The target is a PucR family transcriptional regulator from an Acidimicrobiia bacterium, possibly a single domain of it.

Target sequence: MLGGIIEYDERKDGRLLETLRVYFEANCSQQDAADQLFVHHKTVRYRLTRIEELSGLDLSKHEDRINLDLALKVQSVMDVLAAGV

Starting nanobody, numbered sequentially along the chain: QVQLVESGGGLVQAGGSLTLSCVASGRTFFIRDMGWFRQAPGKEREFVAAIDMRTGDLNYADSVKGRFTISRDDAKNTVYLQMNSLKPEETAVYYCAARVVPREGGLVIRDNYWGQGTQVTVSS

Modelled complex:
Amino acid sequence: MLGGIIEYDERKDGRLLETLRVYFEANCSQQDAADQLFVHHKTVRYRLTRIEELSGLDLSKHEDRINLDLALKVQSVMDVLAAGV
Amino acid sequence: QVQLVESGGGLVQAGGSLTLSCVASGRTFFIRDMGWFRQAPGKEREFVAAIDMRTGDLNYADSVKGRFTISRDDAKNTVYLQMNSLKPEETAVYYCAARVVPREGGLVIRDNYWGQGTQVTVSS
């Protein structure tokens, strides 16, 4: 679930959700995600560790990646609805 | 639409210093990140440095940390790269780049914009 990640990003002005989206778009390559995000690869690694801590999920596990990617897509739809009406 | 124009490239001796500038114009309000990449002949383009334009957080590649400094002047929509202690292997075309990430909106359009590049040549 994305709740803890969303709260972190709002409270800390963080970029964890963006980082997770780019990570999946980059086929789970931390280096490719870092290049797209304009950050050092260690920054991506740190953020992914924070994502695991806040979500309770393990990004090395296929099922957990699928669940997070699905949650991201649902969240994107929710953001559209909140902004567009 | 964001337009980026680099300047400040040139020839410099090893150990010398050079400052690059990048002026952003157009719809600059939505720029989230600005920074620099470089590409040497026959090599892939690599990340050098960037600023998170919202938070001021700075990011550097390991190879330049401690020698290069990225900074900005918001009044001029300009980002600078101060390069000190330059090495011959840093000879490359340096590109200014910007990431646009709208704050809100449904279908988030994420675009990266690139300048045409400025040549930096470090002679031994």

Every structure and outcome here is a computer prediction, and none is a laboratory measurement.

Trial 1. Is the A50Y+R99Y+G106L variant predicted to bind more tightly or more loosely than the starting design? The binder's A50, in CDR2, lies against target F38. In CDR3, G106 has no lasting contact, while R99 forms a salt bridge with target E18, hydrogen-bonds to the backbone of Q36, touches L37 and F38, and sits near the positive R15.

Result: More loosely, by prediction. The variant cannot be placed reliably on the target. Two tyrosines may crowd F38, but no single mutation can be blamed.

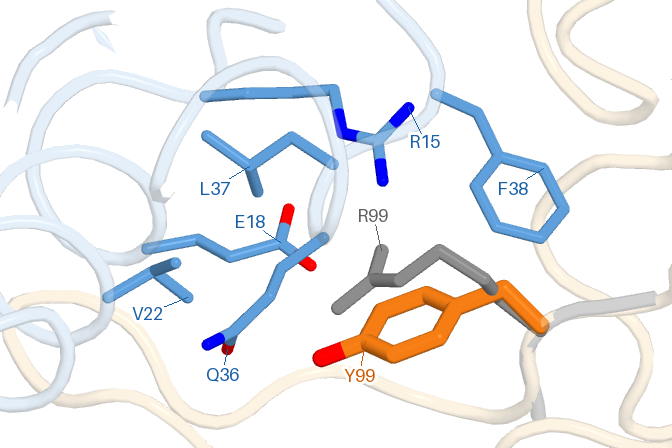
R99Y laid onto the earlier design's pose, with the old side chain in gray, the new one in orange and target residues, including R15, E18 and F38, in blue. In every panel, a dashed line is a polar contact in that particular model; only those that persist from model to model count as bonds in the text.

Trial 2. Would R99A alone be expected to bind less well than the running best, still the starting design? It removes the CDR3 arginine that pairs with target E18 and reaches Q36, L37 and F38.

Result: No, it is predicted to bind far better, and R99A is carried forward. A99 touches only F38, but the rest of CDR3 engages: binder R110 takes over the salt bridge with E18, also near R15, and the backbone of binder V108 hydrogen-bonds to target R21. The long R99 was probably occupying space that the loop can use better.

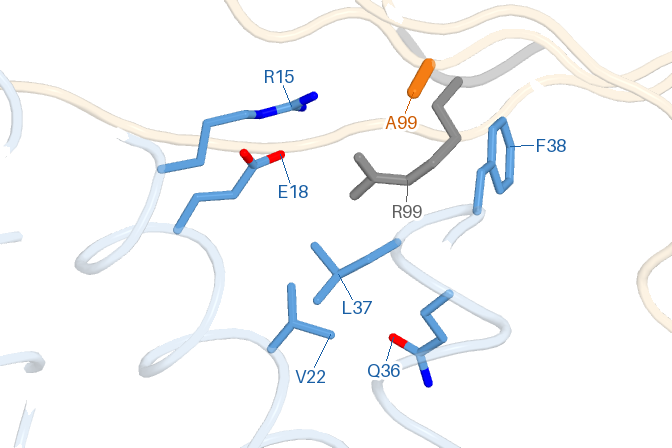
R99A with target R15, E18, Q36, L37 and F38.

Trial 3. Does V101D+G106Y+R110F affect predicted binding? All three sit in CDR3. V101 rests against target E18, and G106 grazes D79. R110 pairs with E18, lies near R15, touches L37 and hydrogen-bonds to the backbone of Q36 and L37.

Result: It seems to: predicted binding weakens sharply, and no dependable binding arrangement emerges. Phenylalanine cannot supply the arginine's charge or hydrogen bonds, and D101 would put an acid beside the acidic E18. Either could be costly, as could the bulk of Y106.

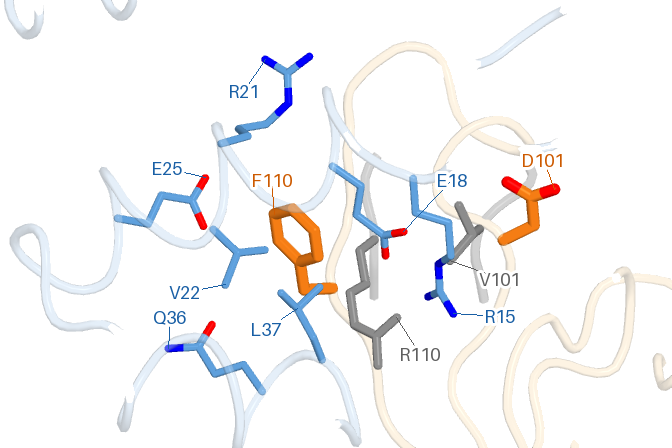
R110F and V101D with target residues including E18, Q36 and L37.

Trial 4. Does D33E+N59S+G105T help, hurt or leave the prediction unchanged? The binder's D33, in CDR1, forms a salt bridge with target R15, touches F38 and lies near E18. N59 in CDR2 meets target V39, and G105 in CDR3 brushes D79.

Result: It hurts predicted binding. E33 keeps the salt bridge and the F38 contact, S59 still meets V39, and T105 skims target A83. The longer acid may fit less neatly, but these similar contacts do not explain the loss.

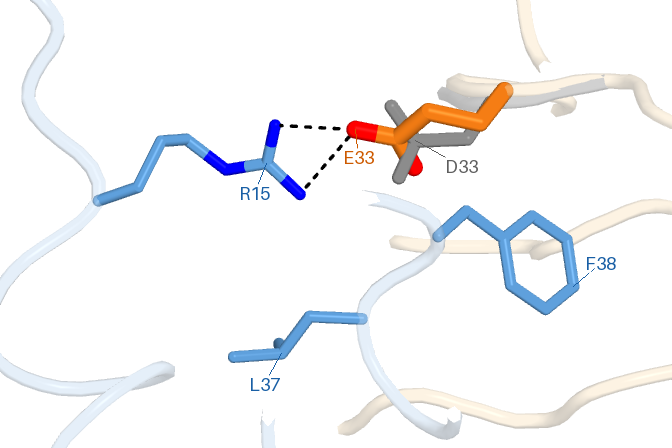
D33E with target R15, L37 and F38.

Trial 5. Does D33Y make this a weaker binder in the prediction? Here the only residue changed is the CDR1 aspartate that pairs with target R15 and lies against F38.

Result: Yes, it is predicted to be much weaker, with no convincing placement on the target. An aromatic ring might seem a good neighbor for F38, but it gives up the negative charge facing R15 and probably needs more room than is available.

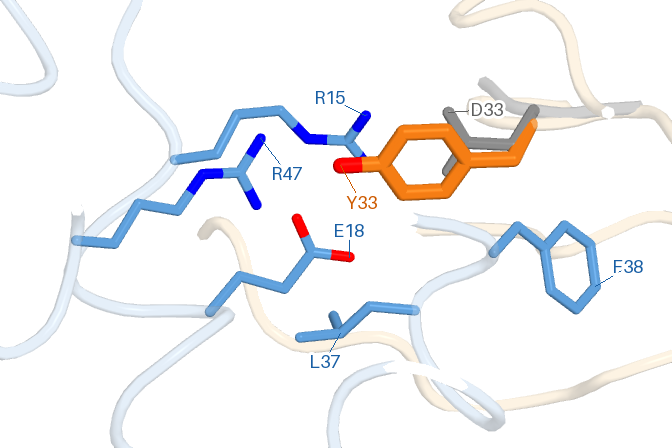
D33Y laid onto the earlier design's pose, with target R15, E18, L37 and F38.

Trial 6. Which way does predicted affinity move with R32Y? The binder's R32, in CDR1, lies against target R15 even though both are positively charged.

Result: Downward, in the prediction. Y32 makes only glancing contact with R15. Arginines can stack their flat ends together, especially with acids nearby to offset the charge, so the original pairing may be more useful than it looks.

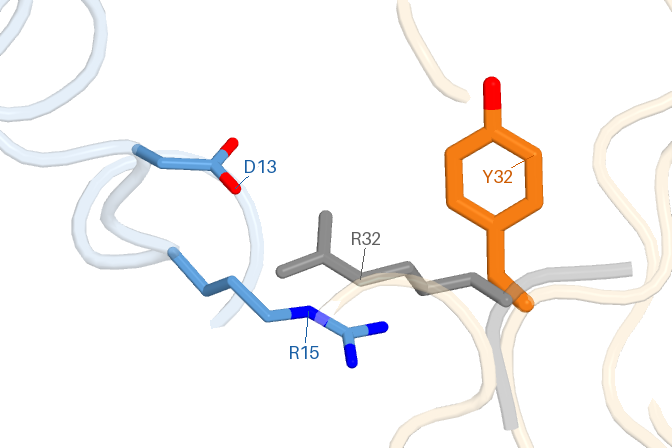
R32Y with target D13 and R15.

Trial 7. Is M53R expected to bind more tightly or more loosely than the running best? M53 sits in CDR2 and has no consistent contact with the target.

Result: Neither; it is predicted to bind about as well and is not kept. R53 also stays clear of the target, so its charge apparently finds no partner.

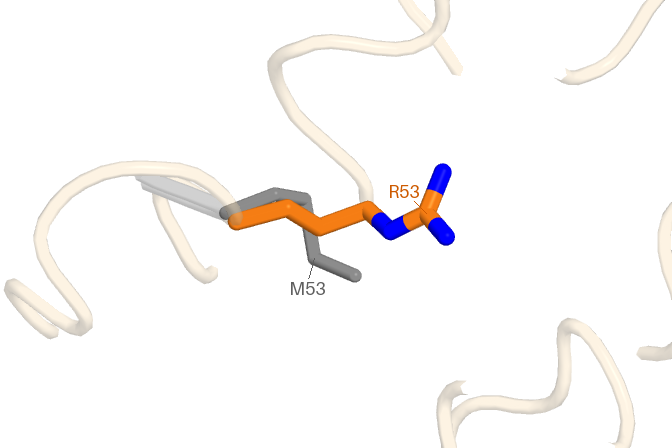
M53R, with no target residue near enough to draw.

Trial 8. Would F30D+L58T+V108I be predicted to bind less well than the running best? F30 in CDR1 and L58 in CDR2 are out of contact. V108 in CDR3 touches target E18 and hydrogen-bonds to R21 through its backbone.

Result: No, about as well by prediction, so the running best stands. D30 and T58 remain away from the target. I108 keeps the valine's contacts and reaches target L17, while binder N59 gains a hydrogen bond to target T43. These additions bring no clear net benefit.

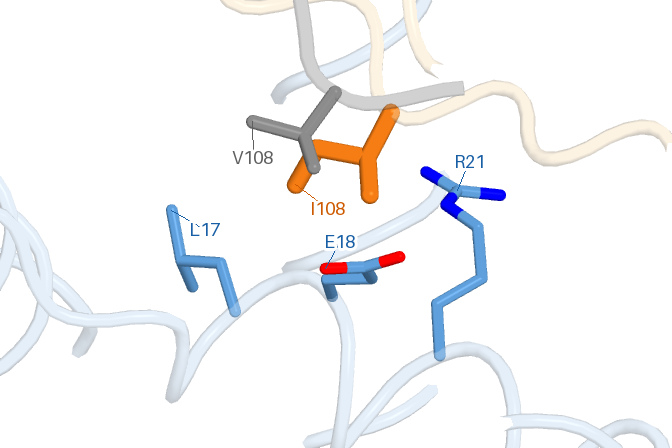
V108I with target L17, E18 and R21.

Trial 9. Does R32E+G105R+L107V affect how the binder is modelled to bind? R32 lies against target R15. In CDR3, G105 grazes target D79 and L107 rests against it.

Result: It seems to: predicted binding weakens. The new charges look complementary, yet neither forms a salt bridge. E32 makes a backbone hydrogen bond with R15, and R105 only brushes D79. V107 keeps its contact with D79 and adds a backbone hydrogen bond, while binder R54 now lies near the like-charged R15.

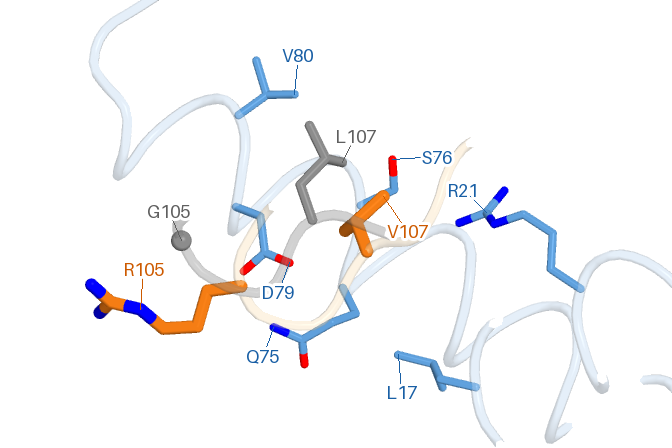
L107V and G105R with target residues including Q75, S76 and D79.

Trial 10. Is R32E by itself predicted to be helpful, harmful or neutral? It replaces the CDR1 arginine beside target R15 with the opposite charge.

Result: Harmful to predicted binding. E32 hardly reaches R15, and binder R54 again ends up near that arginine. This mutation could therefore account for the previous trial's loss. Close contact with R15 seems to matter more here than opposite charge.

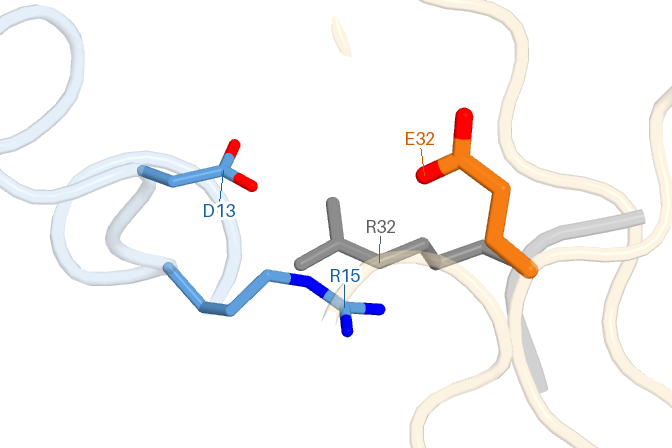
R32E with target D13 and R15.

Trial 11. Does F29S make the nanobody a weaker binder in the prediction? F29 is a CDR1 aromatic with no regular target contact.

Result: Not weaker, just equivalent by prediction, and it is not adopted. S29 makes no contact either, which probably explains why so large a change in size matters so little.

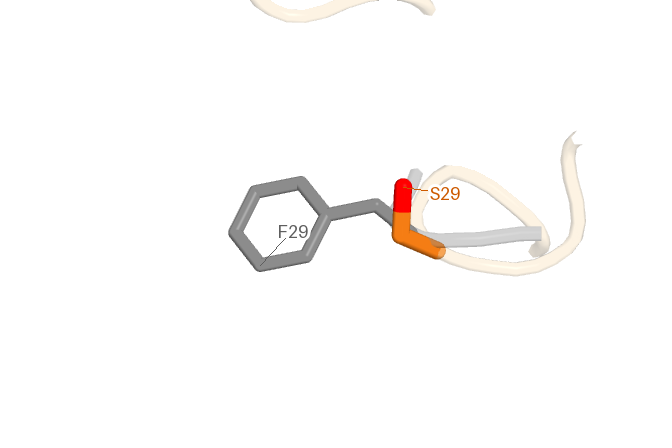
F29S, with no target residue within drawing range.

Trial 12. In which direction does computed affinity go with R54K? In the running best, this CDR2 arginine only skims target D13.

Result: Nowhere; the computed affinity stays about level, and R54 remains. K54 does form a salt bridge with D13, but an ion pair at the rim competes with water and may be worth little.

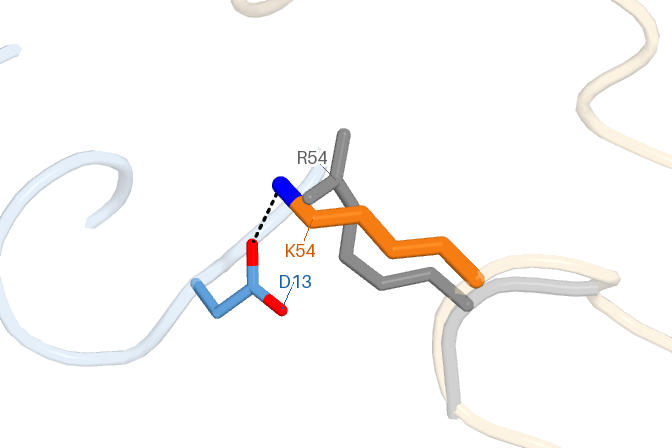
R54K with target D13.

Trial 13. Is M53R+V108P+D111E predicted to bind more tightly or more loosely than the running best? M53 in CDR2 and D111 in CDR3 are away from the target. V108 touches target E18 and makes the backbone hydrogen bond to R21.

Result: More tightly, by prediction, and all three mutations join R99A in the running best. R53 and E111 make no lasting contact. P108 lies against L17 and E18, without the bond to R21. Binder L107 moves from target D79 to L17 and Q75, and binder R110 gains contact with target V22.

Proline may stiffen CDR3 in a shape that suits these helices. M53R was neutral alone, which points toward the CDR3 mutations, but V108P and D111E are not tested separately.

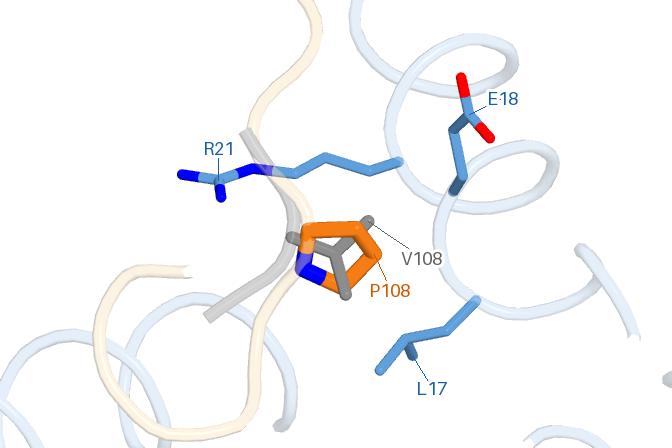
V108P with target L17, E18 and R21.

Trial 14. Would D52N+A99Y+G106R be expected to bind less well than the running best? D52 in CDR2 forms a salt bridge with target R15. In CDR3, A99 touches F38 and the backbone of G106 now hydrogen-bonds to D79.

Result: Yes, far less well in the prediction, despite many new contacts. Y99 hydrogen-bonds to target E18 and touches L37 and F38. R106 reaches target I6 and pairs with E10, binder R32 pairs with E18, and binder L107 engages R21.

However, N52 only grazes R15, R32 leaves it, and binder V101 loses E18. Removing an acid from R15 and refilling position 99 are both plausible causes, though the mutations cannot be separated.

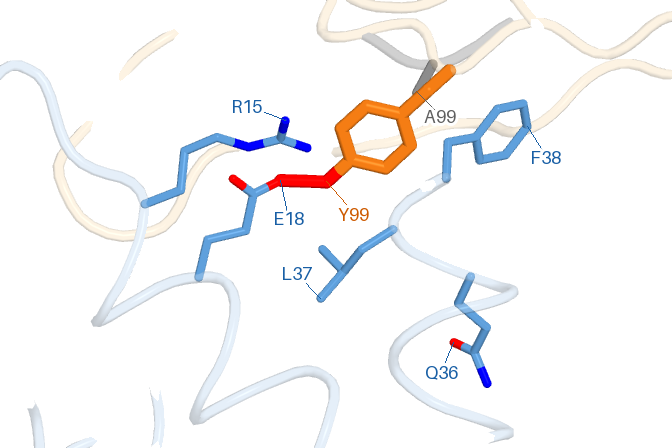
A99Y with target R15, E18, Q36, L37 and F38.

Trial 15. Does D33S affect predicted binding? D33 still pairs with target R15, touches F38 and sits near the like-charged E18.

Result: It seems to: predicted binding falls steeply, and the binder finds no reliable position. Serine is small and polar, so crowding is an unlikely explanation. The missing charge opposite R15 is a more likely one.

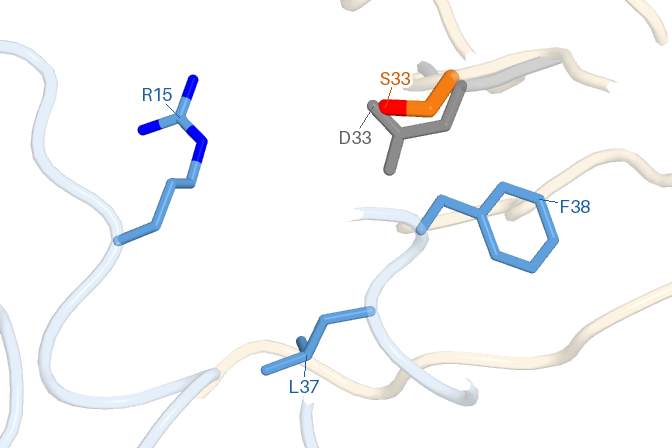
D33S with target R15, L37 and F38.

Trial 16. How does R32I rate in the prediction: helpful, harmful or neutral? It puts a branched, nonpolar side chain in place of the arginine lying along target R15.

Result: Very harmful to predicted binding. I32 only brushes R15 and E18, and binder R54 comes near R15. The effect extends to CDR3, where V101 loses target E18 and L107 loses L17. This suggests that R32 helps seat the whole binder.

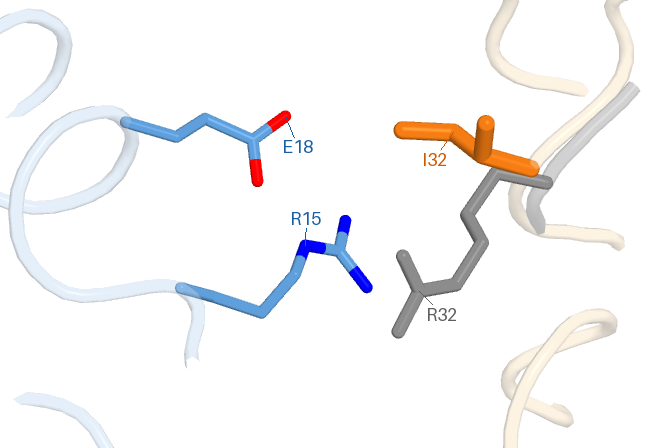
R32I with target R15 and E18.

Trial 17. Is D33G predicted to be a weaker binder? It removes the side chain that contacts target R15 and F38, along with its charge near E18.

Result: Yes, much weaker by prediction, with no trustworthy arrangement of the complex. Any relief from repulsion with E18 is apparently outweighed by losing the salt bridge, as with serine and tyrosine.

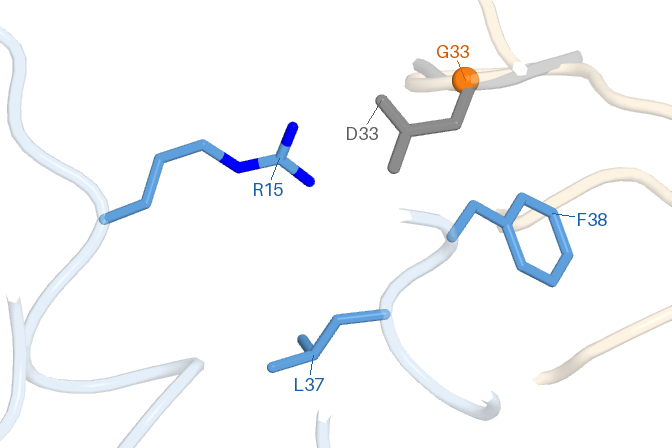
D33G laid onto the earlier design's pose, with target R15, L37 and F38.

Trial 18. Which way does modelled affinity move with R32L+G105T+G106S? R32 rests against target R15, G105 skims D79, and G106 hydrogen-bonds to D79 through its backbone.

Result: Steeply downward, in the prediction. L32 makes only slight contact with R15 and E18, T105 loses touch with the target, and S106 grazes V80. Binder L107 trades target L17 and Q75 for V80, and V101 loses E18. The resemblance to R32I suggests that position 32 contributes, though replacing the flexible glycines may also reshape CDR3.

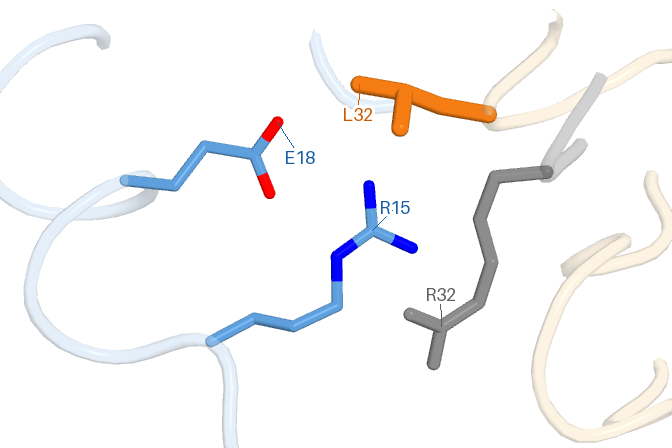
R32L with target R15 and E18.

The best design overall comes from trial 13. It carries M53R+R99A+V108P+D111E, has a confidently modelled interface and is predicted to bind far better than the start.

Final sequence: QVQLVESGGGLVQAGGSLTLSCVASGRTFFIRDMGWFRQAPGKEREFVAAIDRRTGDLNYADSVKGRFTISRDDAKNTVYLQMNSLKPEETAVYYCAAAVVPREGGLPIRENYWGQGTQVTVSS

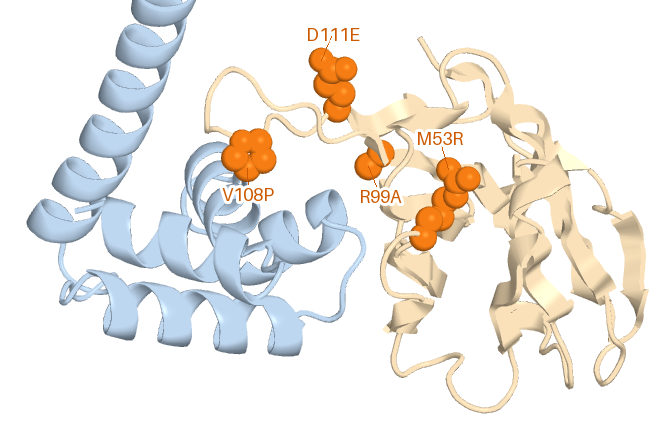
The final complex, with the target in pale blue, the binder in pale orange and the side chains that differ from the start as orange spheres.

The predictions favor a binder that surrounds target R15 with aspartates at 33 and 52 and an arginine at 32. The evidence is strongest for D33 and R32, where every variant with a replacement fares worse; D52 changes only alongside other mutations. Target F38 is enclosed by the binder's aromatic F37, F47 and W114, together with N112 and the small A50, A97 and A99. Nearby, binder N59 and D62 hydrogen-bond to target H40.

In CDR3, the predictions favor alanine at 99, which appears to let R110 pair with target E18 and bond to the backbone of Q36 and L37. The best design also keeps glycines at 105 and 106 near target D79, and sets the nonpolar V101, L107 and P108 against the helical surface around L17, E18 and Q75. The tested changes at binder positions 29, 30, 53, 54 and 58 make little difference. The predictions argue against neutralizing D33, putting bulk back at 99, or replacing R32 just because it sits beside another positive charge.